The target was a DUF4252 domain-containing protein from Flavobacteriaceae.

Target sequence: MKTIMIFLTFISNVLIGACANHQSSTLIENFVDEIVISGKIDKIEEFLDLGEDIKSNPEYLAFFKENFASIKDTMEEGCSLEYELFTFDEARKSNINTIGQYEKNYSKFDHVYFVVCDGKIILPIIQENNKIISIQSSMLKKLGGDYSPFLLNQ

Starting minibinder: QRFLEKLEEFLETLLRMLERFVRFLANFGNKGNENSYEMFLEMFKNMLERFLKKFERFIKKKNQ

Computed backbone of the complex, before any changes:
């Protein structure tokens, strides 16, 4: 009797721990589903850590909406709205094309996720403090071909 | 579907993207905020790249 109770308690704690680890990607899944695919742009600040520099431009919501619509169109052609989230380690193990270009500058962050369609990286997302702090790389700051994350709040 | 109608759709999409970018620049004026300007420029470049890839695929399908 006591041995069975200890075993059930251990199983419950392992299951709770596994669910907590999966919840670290829930913000990104909800962002992609609600903002990018469903176009619920009014919710953007629930997901993105936007700097005042960005929010001071009165056109920022419209510009983000068009950018997300462009991404949605790409996903509809490439993955029929069925994307996958890869951690950095999962992307390496799966030999995702172009992952090597992210190694230098993205490996500095603890919570990096790639939105992938048909083996191609669509978005390189960084999460910190329950907010998304980057949704794209910057090419303007790099001359050597390595991708650098563009931080939304600098 | 007529090929020319699809070409007109691509042109209209490009013009809307350019109009949005021009309105973005007009709202910055001479203040020029370094990080937000760079952010929107990168977003525009990414949108343009995705558009051009879509257009290239459309042209390739026509040639098949």
């Amino acid at each position: 009797m006591k041995t069975i109770m200890i075993f059930l308690t251990f199983i419950s704690n392992v299951l709770i721990g596994a669910c907590a680890n999966h919840q670290s990607s829930t913000l990104i899944e909800n962002f992609v589903d609600e903002i990018v695919i469903s176009g619920k742009i009014d919710k953007i600040e629930e997901f993105l850590d936007l700097g005042e520099d960005i929010k001071s431009n009165p056109e920022y919501l419209a510009f983000f909406k068009e950018n997300f619509a462009s991404i949605k169109d790409t996903m509809e052609e490439g993955c029929s709205l069925e994307y996958e989230l890869f951690t950095f380690d999962e992307a390496r193990k799966s030999n995702i094309n172009t992952i090597g270009q992210y190694e230098k500058n993205y490996s500095k962050f603890d919570h990096v996720y790639f939105v992938v369609c048909d083996g191609k990286i669509i978005l390189p997302i960084i999460q910190e403090n329950n907010k998304i702090i980057s949704i794209q790389s910057s090419m303007l700051k790099k001359l050597g071909g390595d991708y650098s994350p563009f931080l939304l709040n600098q | 579907q007529r090929f020319l109608e699809k070409l007109e759709e691509f042109l209209e999409t490009l013009l809307r993207m350019l109009e949005r970018f021009v309105r973005f620049l007009a709202n910055f004026g001479n203040k020029g905020n370094e990080n937000s300007y760079e952010m929107f420029l990168e977003m525009f470049k990414n949108m343009l790249e995705r558009f051009l890839k879509k257009f290239e695929r459309f042209i390739k399908k026509k040639n098949q």

Every structure and binding outcome here was computed rather than measured.

## Variant 1: M17I and E42S

Binder Met17, in helix 1, had no steady target contact, while Glu42, in helix 2, lay against target Ser138, Met139 and Leu140 and hydrogen-bonded to the backbone of the latter two. Swapping in M17I and E42S greatly tightened the predicted grip, and this variant became the reference for later comparisons.

Ile17 also stayed off the target. Ser42 touched target Met139 and hydrogen-bonded to the backbone of Ser137, and binder Asn27 gained a hydrogen bond to target Asn57. A small polar residue may have fitted beside the target loop more easily than glutamate, but neither swap was tested alone.

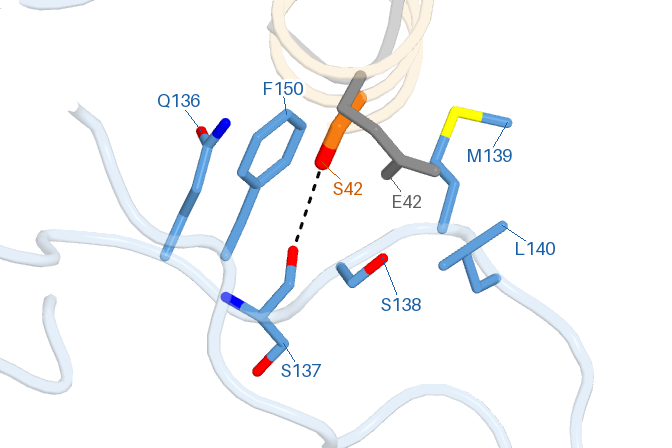
E42S beside target Ser137, Ser138, Met139 and Leu140, with the old side chain gray, the new one orange and target residues blue. Each close-up shows one of several predicted models, with close polar atoms joined by dashes; the text goes by what most predictions agree on, which may be fewer bonds.

## Variant 2: R50N

Binder Arg50, in helix 2, hydrogen-bonded to target Asn67 and Ser70 and rested against Ser70 and Ile71. Bearing R50N, the binder was predicted to bind far less strongly.

Asn50 hydrogen-bonded to target Ser70 and Thr74 but missed Asn67 and Ile71. The short amide probably could not span this stretch of target helix as arginine had.

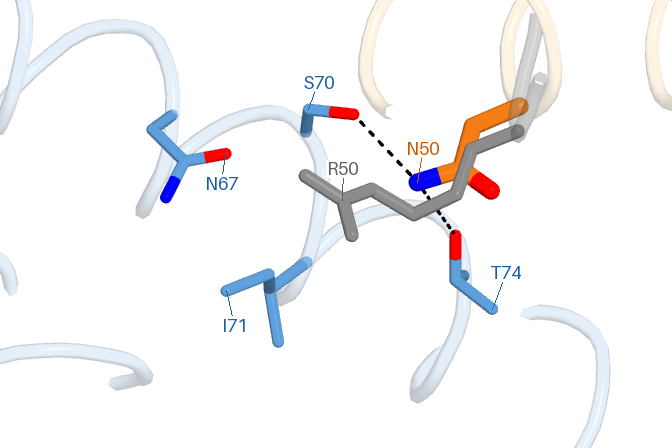
R50N with target Asn67, Ser70, Ile71 and Thr74.

## Variant 3: K53R

Binder Lys53 sat in helix 2 without a lasting target contact. As I read the prediction, K53R was a large loss for binding.

Arg53 kept the positive charge and likewise found no partner on the target. The contacts did not explain the result.

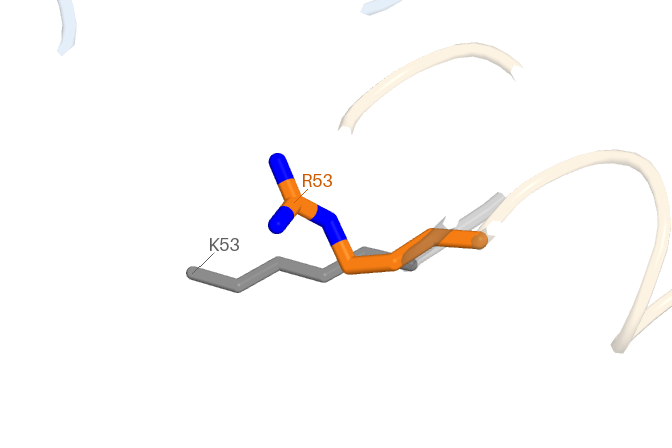
K53R, with no target residue near enough to draw.

## Variant 4: N33R

Binder Asn33, in the loop between the helices, touched target Asp53 and hydrogen-bonded to it. The N33R swap loosened the modelled grip considerably.

Arg33 still touched Asp53 but formed neither a hydrogen bond nor a salt bridge, and binder Arg20 and Arg23 lost their salt bridges to target Glu59. The bulkier residue may have shifted helix 1. Placing a positive charge near a carboxylate was not enough to pair them.

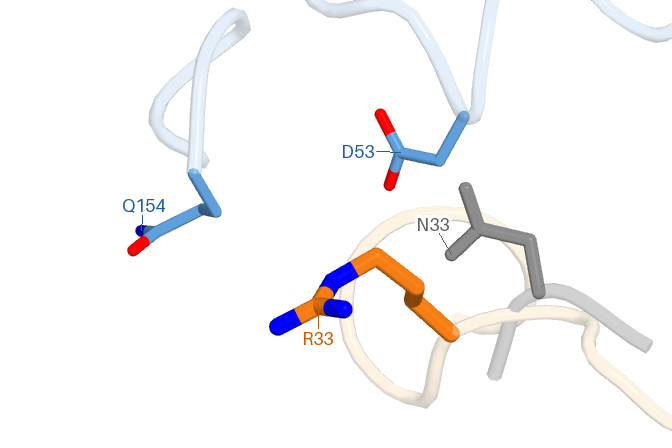
N33R near target Asp53 and Gln154, with the old binder laid onto the new pose.

## Variant 5: R50Q

This swap replaced binder Arg50, the partner of target Asn67, Ser70 and Ile71, with glutamine. Carrying R50Q, the binder was expected to bind much more weakly.

The complex could not be modelled reliably, so the new contacts were unknown. With a longer amide also falling short, arginine's reach, its charge or both seemed to matter.

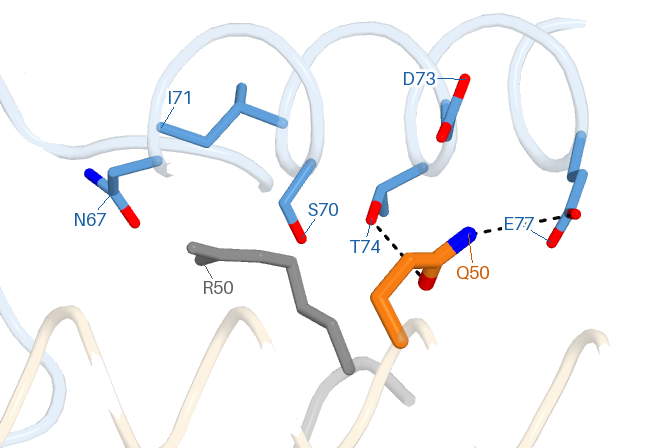
R50Q with target Asn67, Ser70, Ile71 and Thr74.

## Variant 6: R16K and N33S

Binder Arg16, in helix 1, formed a salt bridge with target Glu66, and binder Asn33 hydrogen-bonded to target Asp53. To my eye, R16K with N33S was a heavy loss for predicted binding.

Ser33 kept the hydrogen bond, though not the packing against Asp53, while Lys16 had no stable target contact. Binder Asn27 also lost its bond to target Asn57. Lysine's shorter reach could have contributed, but the two effects could not be separated.

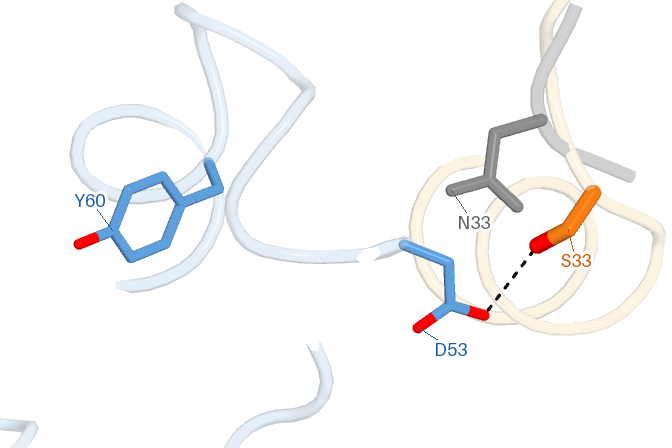
N33S with target Asp53 and Tyr60.

## Variant 7: F28L

Binder Phe28, in helix 1, only grazed target Tyr60. The binder was altered by F28L, and its computed grip became much looser.

Leu28 made no steady contact, and the hydrogen bond from binder Asn27 to target Asn57 disappeared. The ring may have helped position this end of the helix despite touching so little of the target.

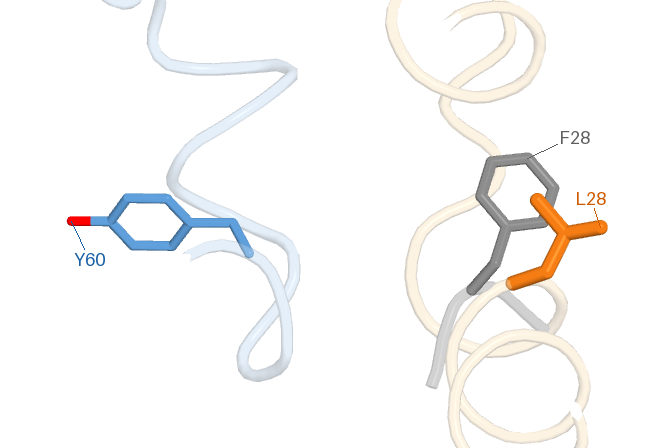
F28L beside target Tyr60.

## Variant 8: F21E

Binder Phe21, in helix 1, leaned on target Phe63. With F21E, the binder was predicted to hold the target far less strongly.

No dependable pose emerged. The likely trouble was putting a carboxylate, which is costly to strip of water, where two hydrophobic rings had met.

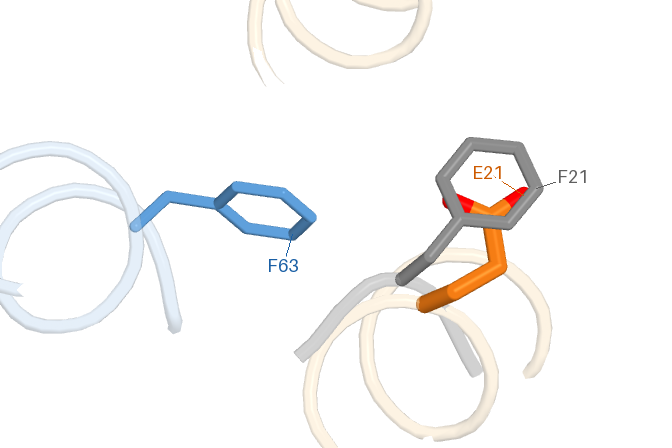
F21E beside target Phe63.

## Variant 9: F24V

In the reference, binder Phe24 in helix 1 lay against target Tyr60. The way I saw it, F24V was a gain for predicted binding. It joined M17I and E42S in the new reference.

Val24 touched both target Tyr60 and Phe63, and binder Asn27 and Phe28 now settled against Tyr60 too. The smaller hydrophobic side chain apparently let its neighbours close in around the target ring.

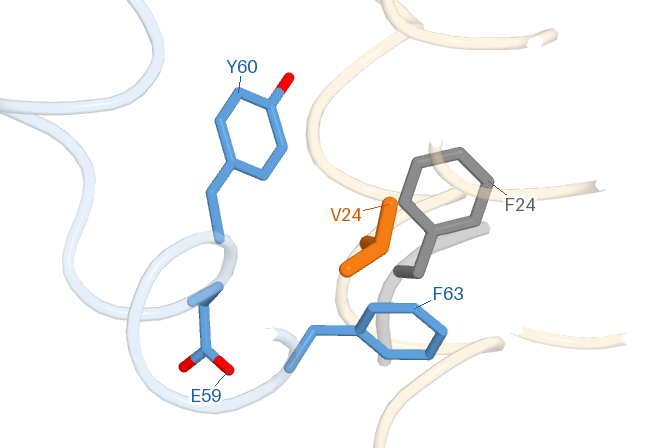
F24V with target Glu59, Tyr60 and Phe63.

## Variant 10: N27D and R50N

Binder Asn27 hydrogen-bonded to target Asn57 and touched Glu59 and Tyr60, while binder Arg50 spanned target Asn67, Ser70, Ile71 and Thr74. Together, N27D and R50N loosened the predicted grip.

Asp27 kept only the bond to Asn57, and Asn50 only the bond to Ser70. Binder Glu38 gained a salt bridge with target Lys142, which apparently did not make up for the thinner packing at both swapped positions.

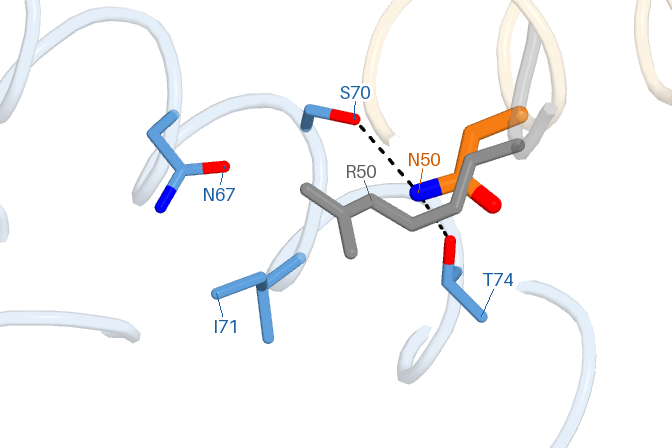
R50N among target Asn67, Ser70, Ile71 and Thr74.

## Variant 11: S36N

Binder Ser36, early in helix 2, hydrogen-bonded to target Asp53. Bearing S36N, the binder had about the same computed affinity, and the reference kept serine.

Asn36 preserved the bond and added contact with target Ile54, while binder Met39 lost touch with target Leu152. These small changes may have cancelled out.

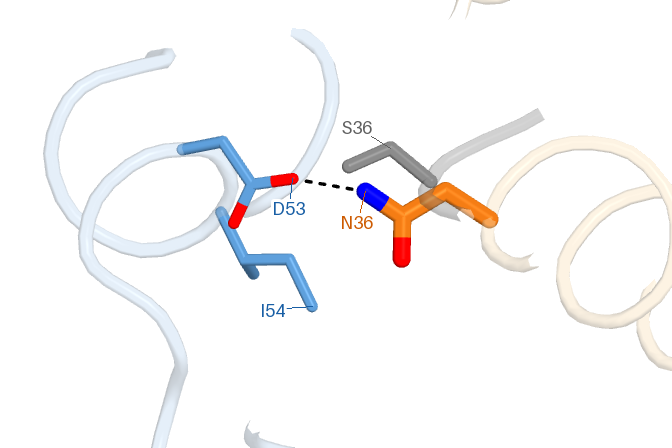
S36N with target Asp53 and Ile54.

## Variant 12: M47I

Binder Met47, in helix 2, lay across target Phe63, Glu66, Asn67 and Ser70. By my reading, M47I was a major loss for modelled binding.

Ile47 no longer reached Ser70, and target Glu66 traded its salt bridge with binder Arg16 for one with Arg20. A shorter, branched side chain probably followed this surface less well than flexible methionine.

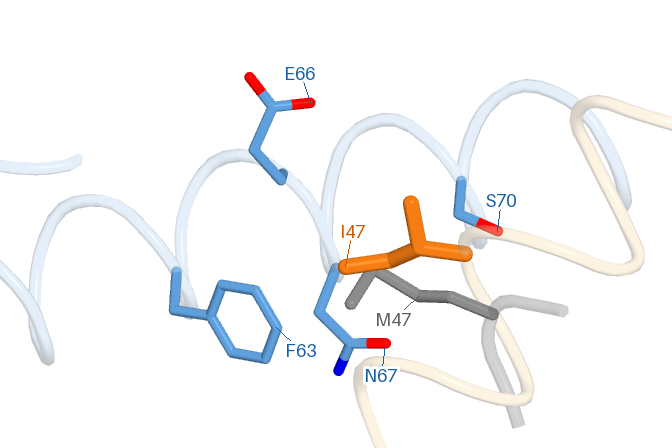
M47I with target Phe63, Glu66, Asn67 and Ser70.

## Variant 13: M47L

Here leucine replaced binder Met47 against the same patch, from target Phe63 to Ser70. M47L sharply weakened the predicted grip.

Leu47 retained target Glu66 and Asn67 but missed Phe63 and Ser70, and binder Val24 came away from target Tyr60. Moving the branch point had not helped, which suggested that the site needed length and flexibility as well as hydrophobicity.

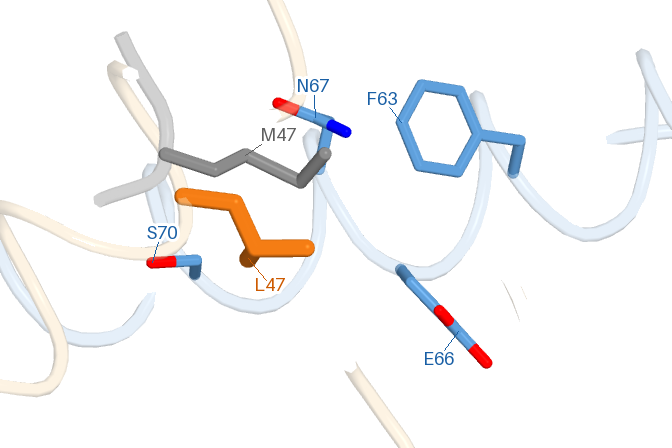
M47L with target Phe63, Glu66, Asn67 and Ser70.

## Variant 14: N27D and M47I

Binder Asn27 contacted target Asn57, Glu59 and Tyr60, and binder Met47 stretched from target Phe63 to Ser70. With N27D and M47I, the binder was expected to bind far less strongly.

Asp27 hydrogen-bonded to target Asn57 and Tyr60. Ile47 again fell short of Ser70, and binder Arg16 again lost target Glu66. Since M47I had been costly alone, it could account for much of the drop, and the added hydrogen bonds did not rescue it.

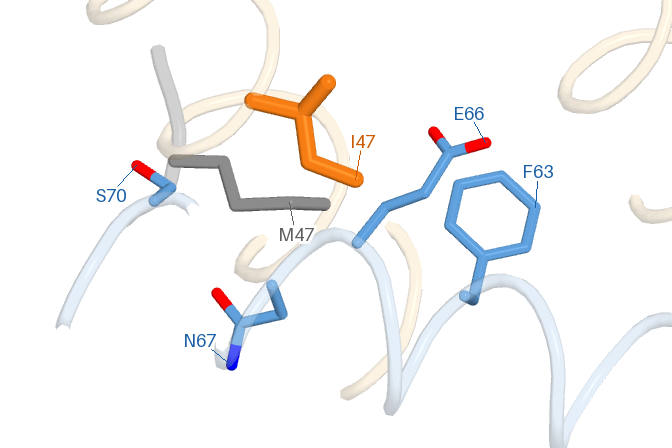
M47I facing target Phe63, Glu66, Asn67 and Ser70.

## Variant 15: F28A and K53R

Binder Phe28 now rested on target Tyr60, while binder Lys53 still had no regular partner. I read F28A with K53R as a large loss for predicted binding.

Ala28 made a backbone hydrogen bond to Tyr60 in place of the ring contact, and Arg53 stayed off the target. Removing the ring plausibly hurt, but K53R alone had also fared badly, so the blame could not be assigned.

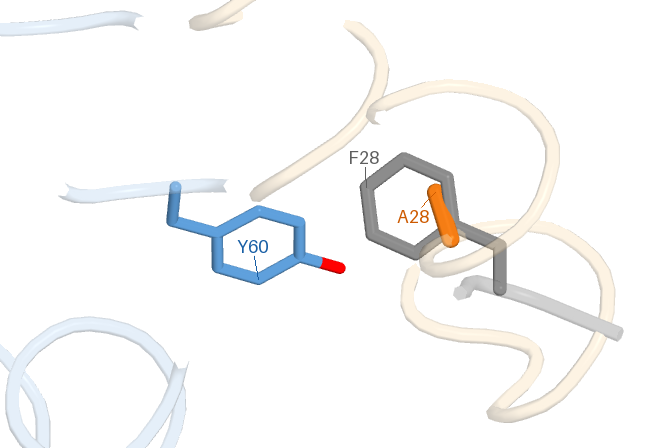
F28A beside target Tyr60.

## Variant 16: E49K and R57K

In binder helix 2, Glu49 just brushed target Met139, and Arg57 formed a salt bridge with target Glu77. The E49K and R57K swaps left the computed grip much looser.

Lys57 kept the salt bridge, and Lys49 had no persistent contact. Over on helix 1, binder Val24 and Asn27 both lost target Tyr60. That hinted at a shifted pose, though the local contacts did not show which swap was responsible.

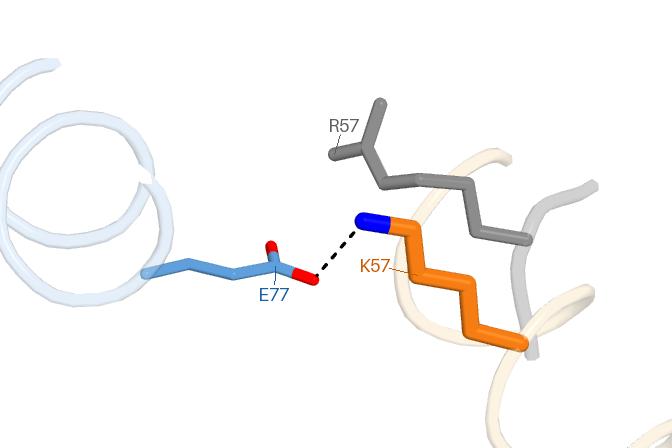
R57K beside target Glu77.

## Variant 17: R20A and F21R

Binder Arg20 formed a salt bridge with target Glu59 and lay along Ala62, Phe63 and Glu66, and binder Phe21 also met Phe63. Bearing R20A and F21R, the binder was predicted to bind much more weakly.

Its placement was too uncertain to read contacts from. Removing a salt bridge and putting a charge beside an aromatic patch were both plausible causes.

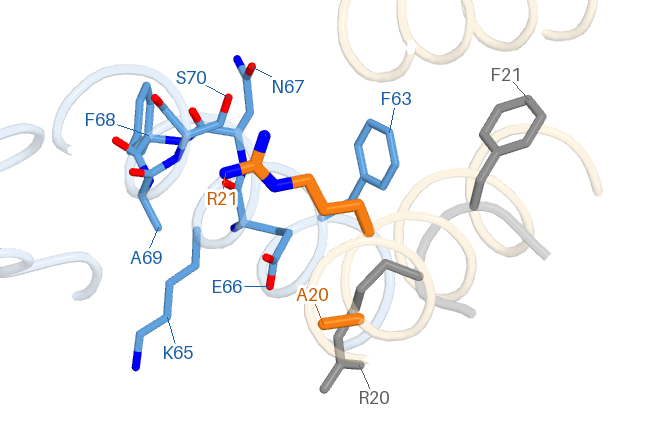
R20A and F21R near target Phe63, Glu66 and Asn67, with the variant laid onto the earlier design's pose.

## Variant 18: F40T and R50H

Binder Phe40, in helix 2, nestled among target Tyr60, Phe63 and Phe64, while binder Arg50 hydrogen-bonded to target Asn67 and Ser70. In my view, F40T with R50H was a severe loss for modelled binding.

Thr40 touched only target Phe63, and His50 met target Ser70 and Asp73 without hydrogen bonds. Either the reduced aromatic packing or the missing polar bonds could have driven the result.

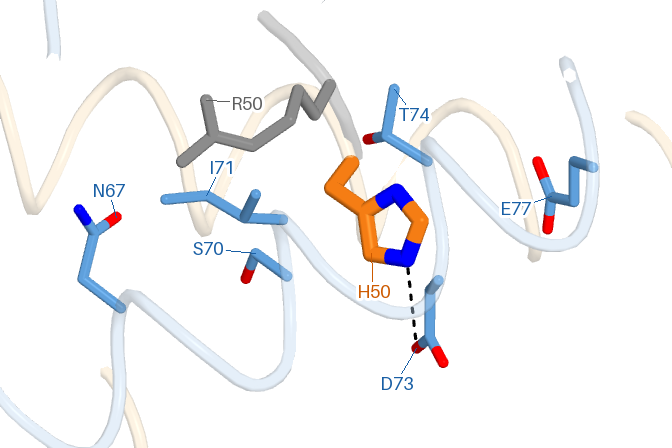
R50H with target Asn67, Ser70, Asp73 and Thr74.

## What the predictions favored

The best design was variant 9, carrying M17I, E42S and F24V. It had a confidently modelled interface and was predicted to bind far better than the starting design.

Final sequence: QRFLEKLEEFLETLLRILERFVRVLANFGNKGNENSYEMFLSMFKNMLERFLKKFERFIKKKNQ

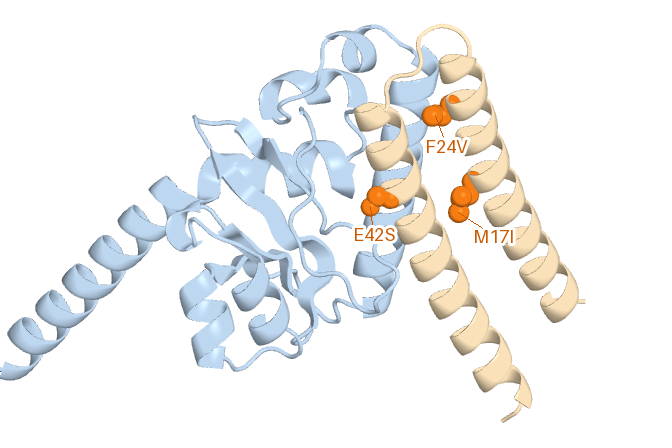
The final complex, with the target pale blue, the binder pale orange and the side chains that differ from the start as orange spheres.

The predictions favored a hydrophobic centre over target Tyr60, Phe63 and Phe64, supplied by binder Phe21, Val24, Phe28, Met39, Phe40, Met43 and Met47. Shape mattered: valine beat phenylalanine at binder position 24, phenylalanine beat leucine at 28, and methionine beat both branched replacements at 47. Binder Met39 and Met43 were never varied.

Around that centre, the favored binder kept long, positive side chains facing target carboxylates: Arg16 with Glu66, Arg20 and Arg23 with Glu59, Lys54 with Asp73, and Arg57 with Glu77. Binder Arg50 outperformed every replacement in its place beside target Asn67 and Ser70. Small polar residues served elsewhere, with binder Asn27 bonding to target Asn57, Ser42 ending up bonded to target Gln136, and either serine or asparagine at 36 pairing with target Asp53.

The predictions argued against a charge at binder position 21, shorter side chains at 28, 47 or 50, and arginine at 33. They also argued against assuming that a conservative swap was harmless, since even K53R, with no steady target contact, carried a large predicted cost.